# Editing a nanobody against an Amygdalobacter glutaredoxin-related protein

The target is a glutaredoxin-related protein from Amygdalobacter, or possibly one domain of it: MIKVYGMPTCPDCVFVDEQIKDNANFQIIDIGANVRNLREFLSLRDKLEAFLEAKKAGSIGIPCFMLEDGTVSLNPAVVGLKQRTEADVIKGQACSLDGTGC

The starting design is a 119-residue nanobody (VHH): QVQLVESGGGLVQAGGSLRLSCAASGITDSIYNMGWYRQAPGKERELVAGILIFIDRTYYADSVKGRFTISRDNAKNTVYLQMNSLKPEDTAVYYCAAQSTTPSQRRYWGQGTQVTVSS

In silico complex, binder last:
């Protein structure tokens, strides 16, 4: 089961959630719902190089995918999902300081 | 560099138990994920179980849930796989794996230990 760290107020997370809503291979972990989920996510974010570019961009680093083998990626394509496009972003729903993603 | 040495494999009758051990040595302080994979003849290597060290979370393949338990002894840099209620389908070479935060979540492998479950 692939874990997806995110939250409902993140447009990139919502875009991913719509793609997986009927897919039992994915488990959504809402980091806004309780502090244990947030601490779990932050432990990954603080230590993995996968978050280096997100940190530079002022992004949270969500949606974050943990593969079944424990590998972590911020790229939806690694789990066969589409990323929100530039057309989707022009509606002013960016989550980062540089206006890109969450 | 990380080196992994497995032990505890062998021959056991169906319904029996074995305990595998994996000792990690070398530069181990960036390891965040340790686990076990298995490969039967003619099959792809598959995940069995793992432990995410920084968040102390375990994970299992569906085929072994409730029968296998992964644990670790941080003082010895050792991970264990307790295998109970063994089935002939569990027959494989079992590999320990460790994944490091740097560089880029690199994965290291042991040499493997044979587990054979007779009916």
């Amino acid at each position: 089961m692939i874990k997806v760290y995110g939250m409902p107020t993140c447009p990139d997370c919502v875009f991913v959630d719509e793609q997986i809503k009927d897919n039992a291979n994915f488990q959504i972990i809402d980091i806004g719902a309780n502090v244990r989920n947030l601490r779990e996510f932050l432990s990954l974010r603080d230590k993995l190089e996968a978050f280096l570019e997100a940190k530079k961009a002022g992004s949270i680093g969500i949606p974050c995918f943990m593969l079944e083998d424990g590998t972590v990626s911020l790229n939806p394509a690694v789990v066969g999902l589409k990323q929100r496009t530039e057309a989707d972003v022009i509606k002013g729903q960016a989550c980062s300081l540089d206006g890109t993603g969450c | 560099q990380v080196q992994l040495v497995e032990s505890g494999g062998g021959l056991v009758q169906a319904g029996g138990s074995l305990r595998l051990s994996c000792a990690a040595s070398g530069i181990t302080d960036s390891i965040y994920n340790m686990g076990w994979y298995r490969q039967a003849p003619g099959k792809e290597r598959e995940l069995v179980a793992g432990i995410l060290i920084f968040i102390d979370r375990t994970y299992y393949a569906d085929s072994v849930k409730g029968r296998f338990t992964i644990s670790r002894d941080n003082a010895k840099n050792t991970v264990y796989l307790q295998m109970n209620s063994l089935k002939p389908e569990d027959t494989a070479v079992y590999y320990c794996a460790a994944q490091s935060t740097t560089p880029s979540q690199r994965r290291y492998w042991g040499q493997g230990t044979q587990v054979t479950v007779s009916s």

The target site has a helical side, running from Glu40 through Leu44, Lys47 and the loop residue Leu48 to Glu49. Beside it, an acidic loop, Glu68 and Asp69, links the strand bearing Met66 to that bearing Gly70, Thr71 and Val72. The nanobody meets this surface mainly through its three binding loops, CDR1, CDR2 and CDR3. Numbering is sequential along each chain and follows no antibody scheme.

All structures and binding outcomes here come from computation rather than experiment. Each mutant is made from and compared with the current lead, initially the starting design.

## Mutant 1

Y32G + S104G is predicted to bind far more weakly. In the current lead, CDR1 Tyr32 rests against target Leu48 and hydrogen-bonds to the Gly70 backbone, while the backbone of CDR3 Ser104 bonds to target Glu49. The mutant cannot be placed reliably. Glycine removes the ring and may loosen both loops.

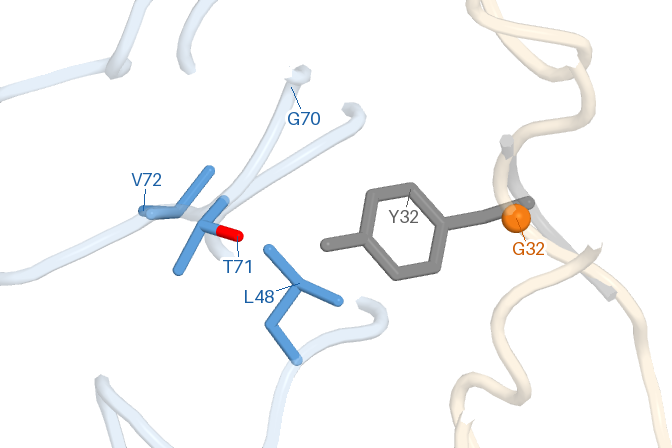
Y32G overlaid on the current lead's pose, with the old side chain gray, the new residue orange, and target Leu48, Gly70, Thr71 and Val72 blue. These views use one predicted model apiece and draw its polar contacts as dashes; some don't hold up in repeat predictions, and the text doesn't count them.

## Mutant 2

With N33R + R107G, predicted binding is much weaker. Binder Asn33 in CDR1 normally bonds to the backbone of target Asp69, and Arg107 in CDR3 pairs with that aspartate's charge and bonds to target Thr71. No dependable complex emerges, suggesting that an arginine at 33 cannot stand in for these contacts.

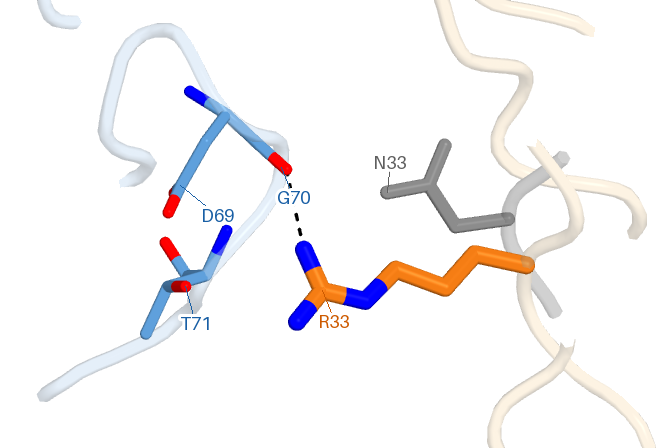
N33R beside target Asp69, Gly70 and Thr71.

## Mutant 3

The CDR3 pair Q99N + T102K is predicted to bind more weakly. The shorter Asn99 exchanges a hydrogen bond to target Thr71 for one to the Asp69 backbone and contact with Gly70. Lys102 loses threonine's contact with target Glu49, despite its complementary charge. The nanobody shifts, gaining contacts with target Glu40, Leu44 and Glu68 but losing the bond made by its own Asn33.

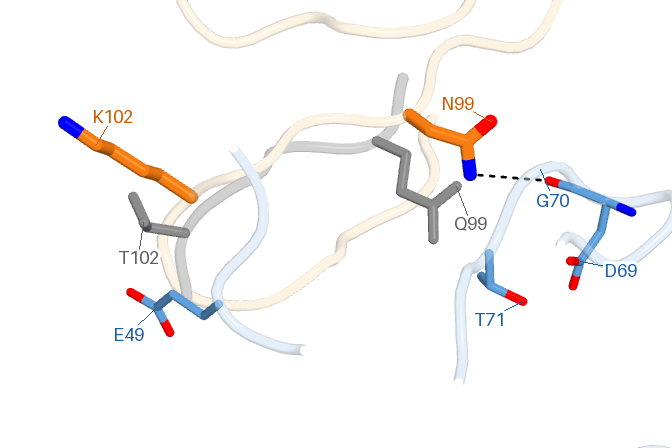
Q99N + T102K with target Glu49, Asp69, Gly70 and Thr71.

## Mutant 4

Q99L + T101M, also in CDR3, is expected to bind far more weakly, and its placement is uncertain. Leucine cannot reproduce the bond from binder Gln99 to target Thr71, and methionine may be too long where Thr101 meets target Leu48. Either edit could be responsible.

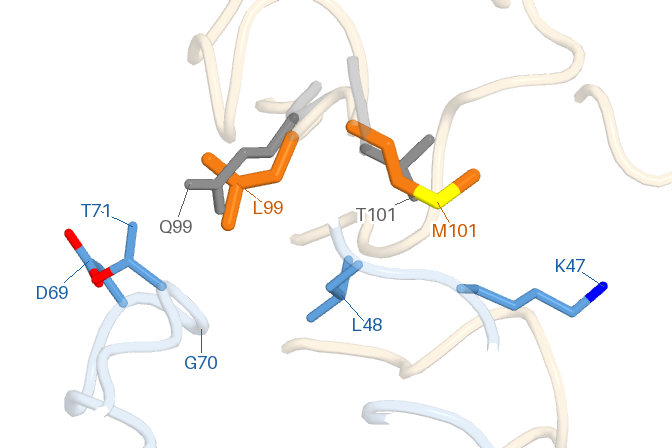
Q99L + T101M with target Lys47, Leu48 and Asp69 to Thr71.

## Mutant 5

R57K + Q99Y greatly weakens predicted binding. In the current lead, CDR2 Arg57 forms a salt bridge with target Glu40 while lying against the like-charged Lys3. Lysine keeps the charge, so suspicion falls partly on the bulky tyrosine replacing Gln99 at target Thr71, but there is no reliable structure to confirm this.

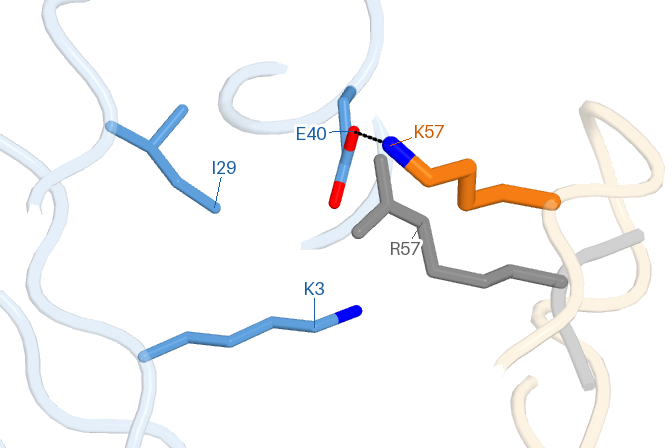
R57K among target Lys3, Ile29 and Glu40.

## Mutant 6

The CDR2 mutant R57K + Y59L is predicted to bind more weakly. Lys57 retains the salt bridge to target Glu40 without arginine's packing. Tyr59 lay against target Asp69 and bonded to its backbone, whereas Leu59 only grazes target Glu68. Binder Asn33 also loses its bond, so a looser hold on the acidic loop may contribute.

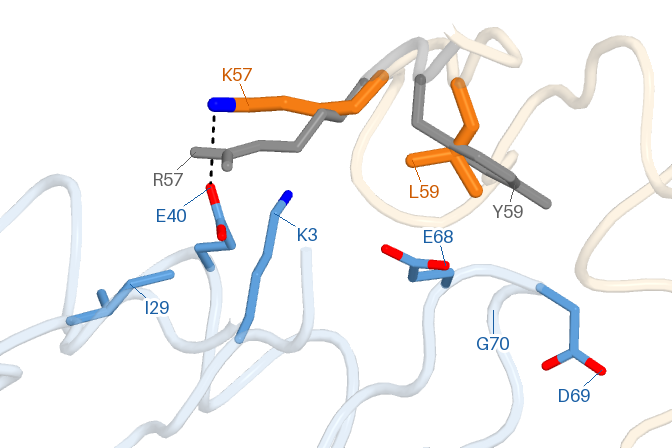
R57K + Y59L with target Lys3, Glu40, Glu68 and Asp69.

## Mutant 7

For I55K + Q105I, modelled binding is far weaker, with no trustworthy arrangement of the chains. CDR2 Ile55 originally lies against target Glu40, and CDR3 Gln105 contacts target Val72 and bonds to its backbone. An isoleucine side chain cannot make that bond, and any attraction between Lys55 and the glutamate appears insufficient to compensate.

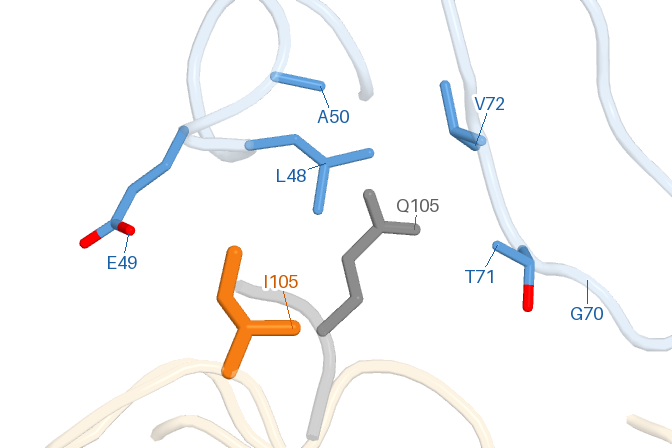
Q105I overlaid on the current lead's pose, near target Leu48, Glu49 and Val72.

## Mutant 8

Y32R + P103D is predicted to bind much more weakly, and its contacts are unresolved. Arginine puts a charge where the binder's Tyr32 ring covers hydrophobic target Leu48. CDR3 Pro103 only brushes target Glu49, but an aspartate there could repel it.

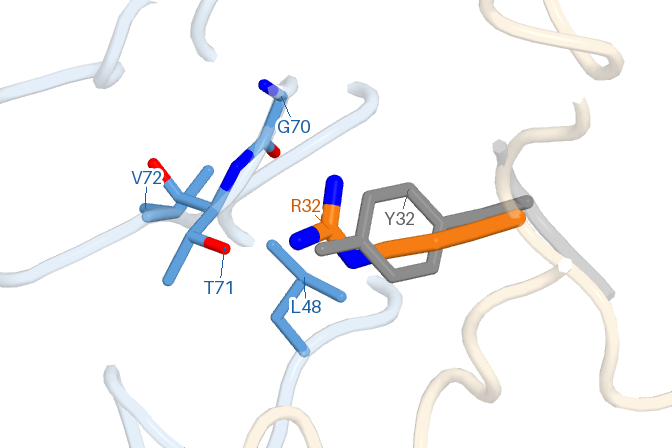
Y32R overlaid on the current lead's pose, near target Leu48 and Gly70 to Val72.

## Mutant 9

T28V + Y32F, both in CDR1, is predicted to bind more tightly and becomes the current lead. Phe32 stays against target Leu48 while giving up the hydrogen bond to Gly70, suggesting that the ring matters more than the hydroxyl. Binder position 28 has no lasting target contact before or after, and the contacts alone do not explain the gain.

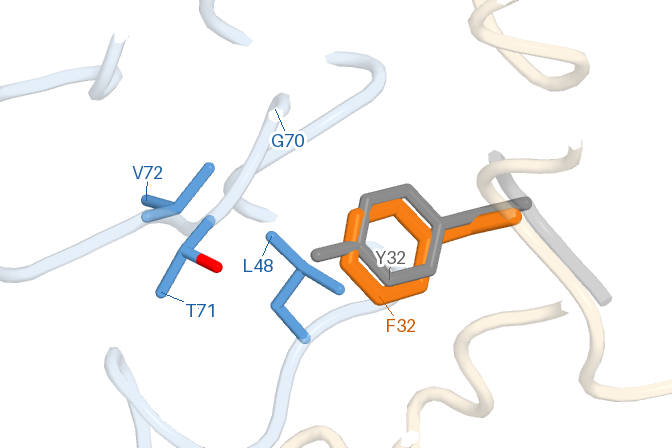
Y32F with target Leu48 and Gly70 to Val72.

## Mutant 10

Predicted binding falls sharply with N33I + T102V, leaving no credible complex. Isoleucine lacks the amide with which binder Asn33 bonds to the target Asp69 backbone. That loss seems the likelier cause, since CDR3 Thr102 now only skims target Glu49, although the edits are not tested separately.

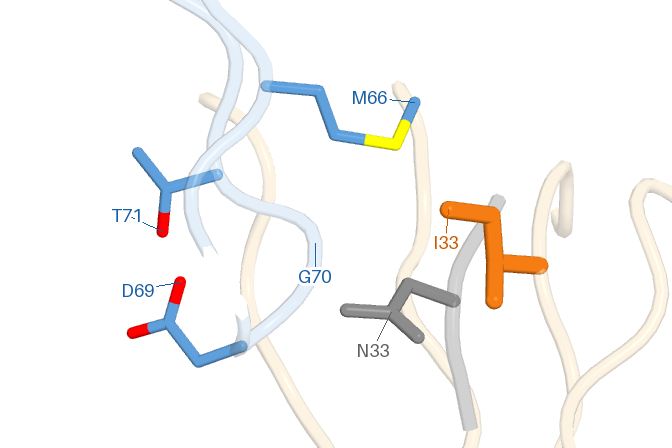
N33I near target Met66 and Asp69 to Thr71.

## Mutant 11

N33G + T101N is expected to bind far more weakly. Glycine removes the side chain that reaches target Asp69, and asparagine offers target Leu48 a more polar surface than binder Thr101 does. Both are plausible costs, but the mutant's position is too uncertain to distinguish them.

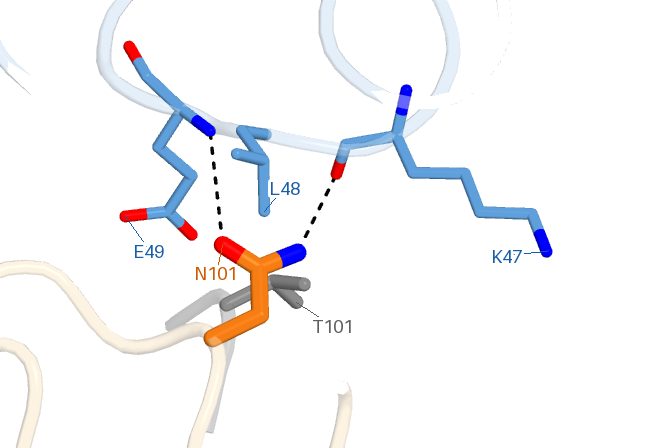
T101N beside target Lys47, Leu48 and Glu49.

## Mutant 12

S104R + R107G is predicted to bind much more weakly and has no well-defined placement. CDR3 gives up the Arg107 salt bridge to target Asp69 and its bond to Thr71. An arginine at binder position 104, whose backbone had bonded to target Glu49, preserves the net charge, so the location of that charge probably matters.

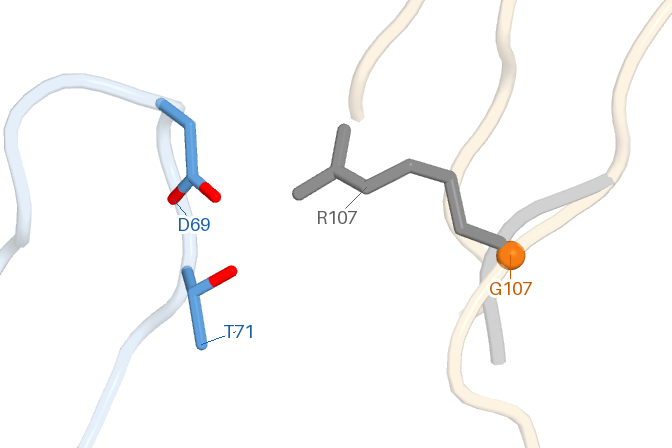
R107G overlaid on the current lead's pose, with target Asp69 and Thr71.

## Mutant 13

With I53L + P103Y, the nanobody is predicted to bind more tightly, and both edits are carried forward. CDR2 position 53 makes no persistent target contact in either form, and Tyr103, like proline, only brushes target Glu49. Binder Thr101 gains a backbone-to-backbone bond with that glutamate, while Ile55 loses contact with target Leu44. Replacing the rigid proline may let CDR3 settle differently.

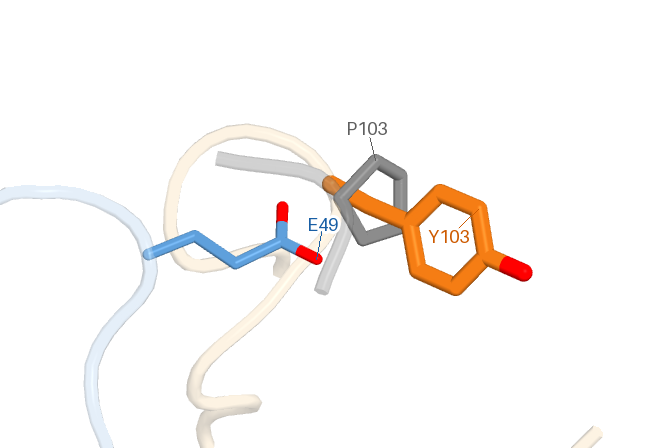
P103Y next to target Glu49.

## Mutant 14

N33Q + Q99D gives far weaker predicted binding and no reliable geometry. Glutamine may be too long to preserve the bond from binder Asn33 to the target Asp69 backbone. Aspartate shortens the side chain that reached target Thr71 and brings negative charge toward the acidic loop.

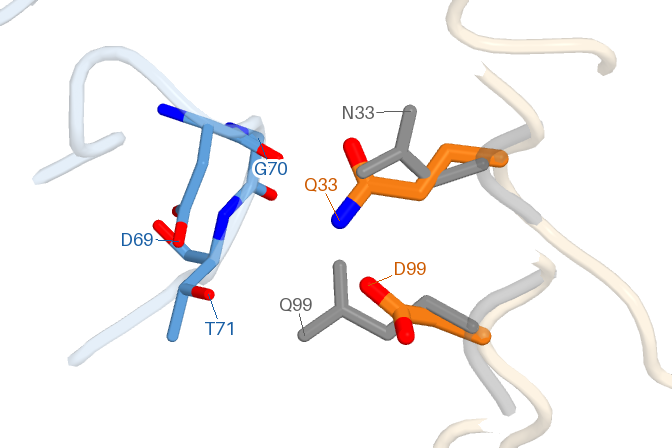
N33Q + Q99D overlaid on the current lead's pose, with target Asp69 to Thr71.

## Mutant 15

F54M + Q105Y is modelled as binding far more weakly, with its orientation unresolved. In the current lead, CDR2 Phe54 leans on target Lys47 and Gln105 bonds to the target Val72 backbone. A large ring may fit poorly in place of that amide, though methionine could also contribute.

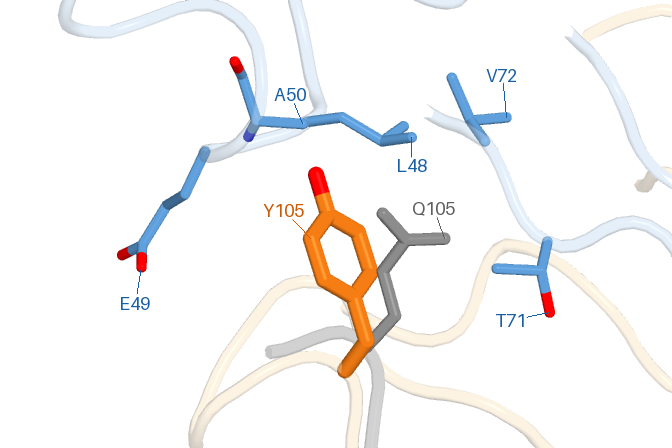
Q105Y overlaid on the current lead's pose, near target Glu49, Ala50 and Val72.

## Mutant 16

F54L + T102S is predicted to bind more tightly and takes over as the current lead. Leu54 keeps the contact with target Lys47 and adds Leu44, which binder Ile55 also regains. Ser102 touches target Glu49 more lightly than threonine did. Better hydrophobic packing along the helix is a plausible explanation, although neither edit is isolated.

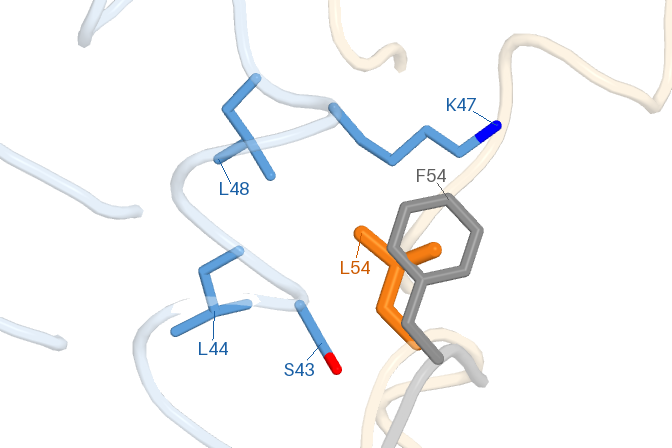
F54L with target Ser43, Leu44, Lys47 and Leu48.

## Mutant 17

L52N + Q99L leaves predicted binding about the same and is not adopted. CDR2 Leu52 sits against target Met66 and Gly70, whereas asparagine only grazes Leu44 and Met66. Leu99 trades the bond to target Thr71 for packing against Gly70 and Thr71. Binder Asn33 and Tyr59 lose their bonds to target Asp69, perhaps offset by new contacts from Phe32, Leu54 and Arg57 to target Val72, Ser43 and Lys3, respectively.

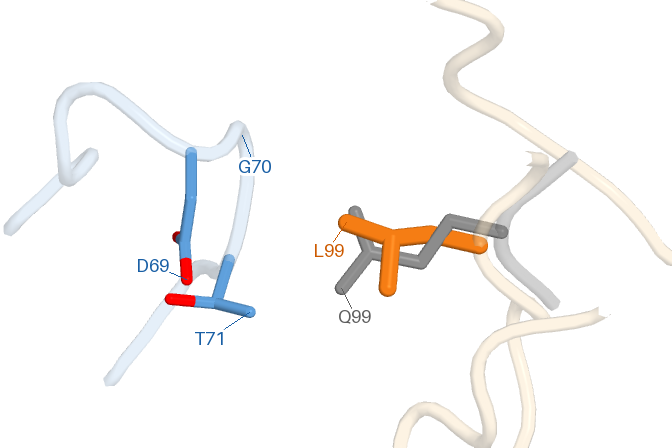
Q99L beside target Asp69, Gly70 and Thr71.

## Mutant 18

L52N + R57S is predicted to bind about as tightly as the current lead, which stays. Asn52 again makes only light contact, and Ser57 gives up the salt bridge to target Glu40, scarcely reaching Lys3. Binder Ile55 leaves target Leu44, while Phe32 and Leu54 gain target Val72 and Ser43. The salt bridge appears dispensable in this setting.

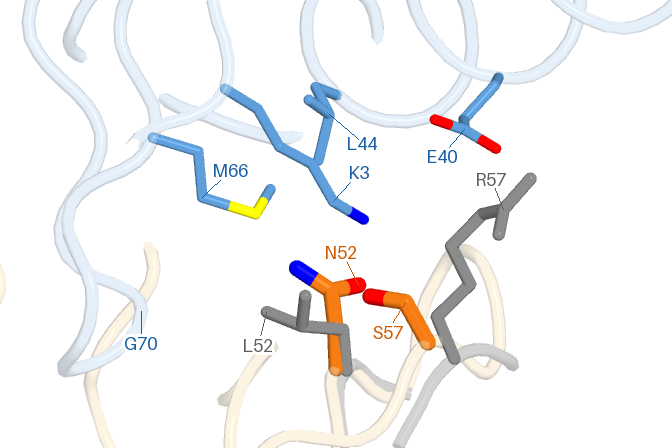
L52N + R57S with target Lys3, Glu40, Leu44, Met66 and Gly70.

## Mutant 19

Q99L + S100T is predicted to bind far more weakly. Leu99 again replaces a hydrogen bond with packing against target Gly70 and Thr71, while CDR3 position 100 still has no stable contact. Binder Asn33 loses its bond, and Leu54 and Ile55 both leave target Leu44, though Leu54 gains target Ser43. Since mutant 17 tolerates Leu99, either Thr100 may distort the loop or Asn52 may compensate in that mutant.

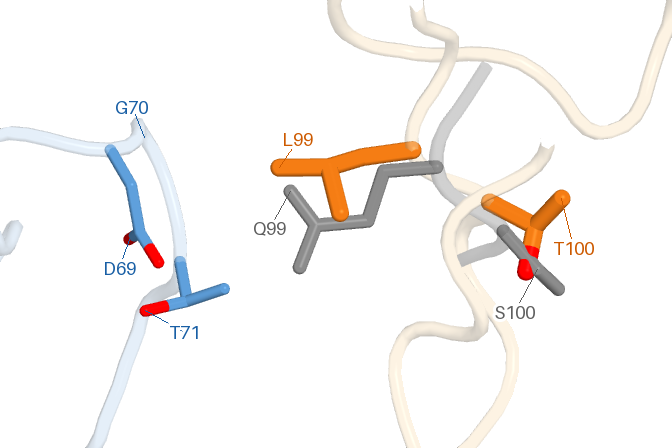
Q99L + S100T near target Asp69, Gly70 and Thr71.

## The final design

The best design is mutant 16, which carries T28V + Y32F + I53L + F54L + T102S + P103Y. It is predicted to bind far more tightly than the start, and its interface is modelled with confidence.

Final sequence: QVQLVESGGGLVQAGGSLRLSCAASGIVDSIFNMGWYRQAPGKERELVAGILLLIDRTYYADSVKGRFTISRDNAKNTVYLQMNSLKPEDTAVYYCAAQSTSYSQRRYWGQGTQVTVSS

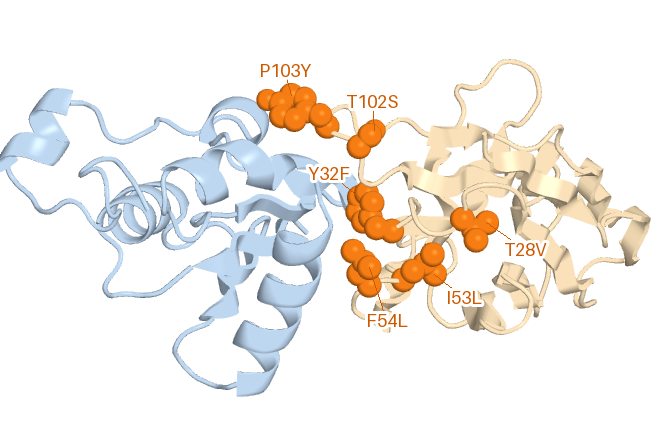
The final complex, with the target pale blue, the binder pale orange and side chains that differ from the start as orange spheres.

## What the target wants from a binder

On the helical side, the predictions favor nonpolar packing: binder Phe32 against target Leu48, and the aliphatic Leu54 and Ile55 against target Leu44. A compact binder Thr101 fits against target Lys47 and Leu48, while the backbones of Thr101 and Tyr103 bond to target Glu49.

Along the acidic loop and following strand, they favor well-placed polar groups. Binder Asn33 and Tyr59 bond to the target Asp69 backbone, and Arg107 pairs with its charge. Glutamines at binder positions 99 and 105 reach target Thr71 and the Val72 backbone. Binder positions 52 and 57 appear more permissive, accepting asparagine and serine together.

The predictions argue against removing the ring at binder position 32 or replacing Asn33, Thr101, Gln105 or Arg107. Every mutant that does so is expected to bind far more weakly, although each carries a second edit that may share the blame.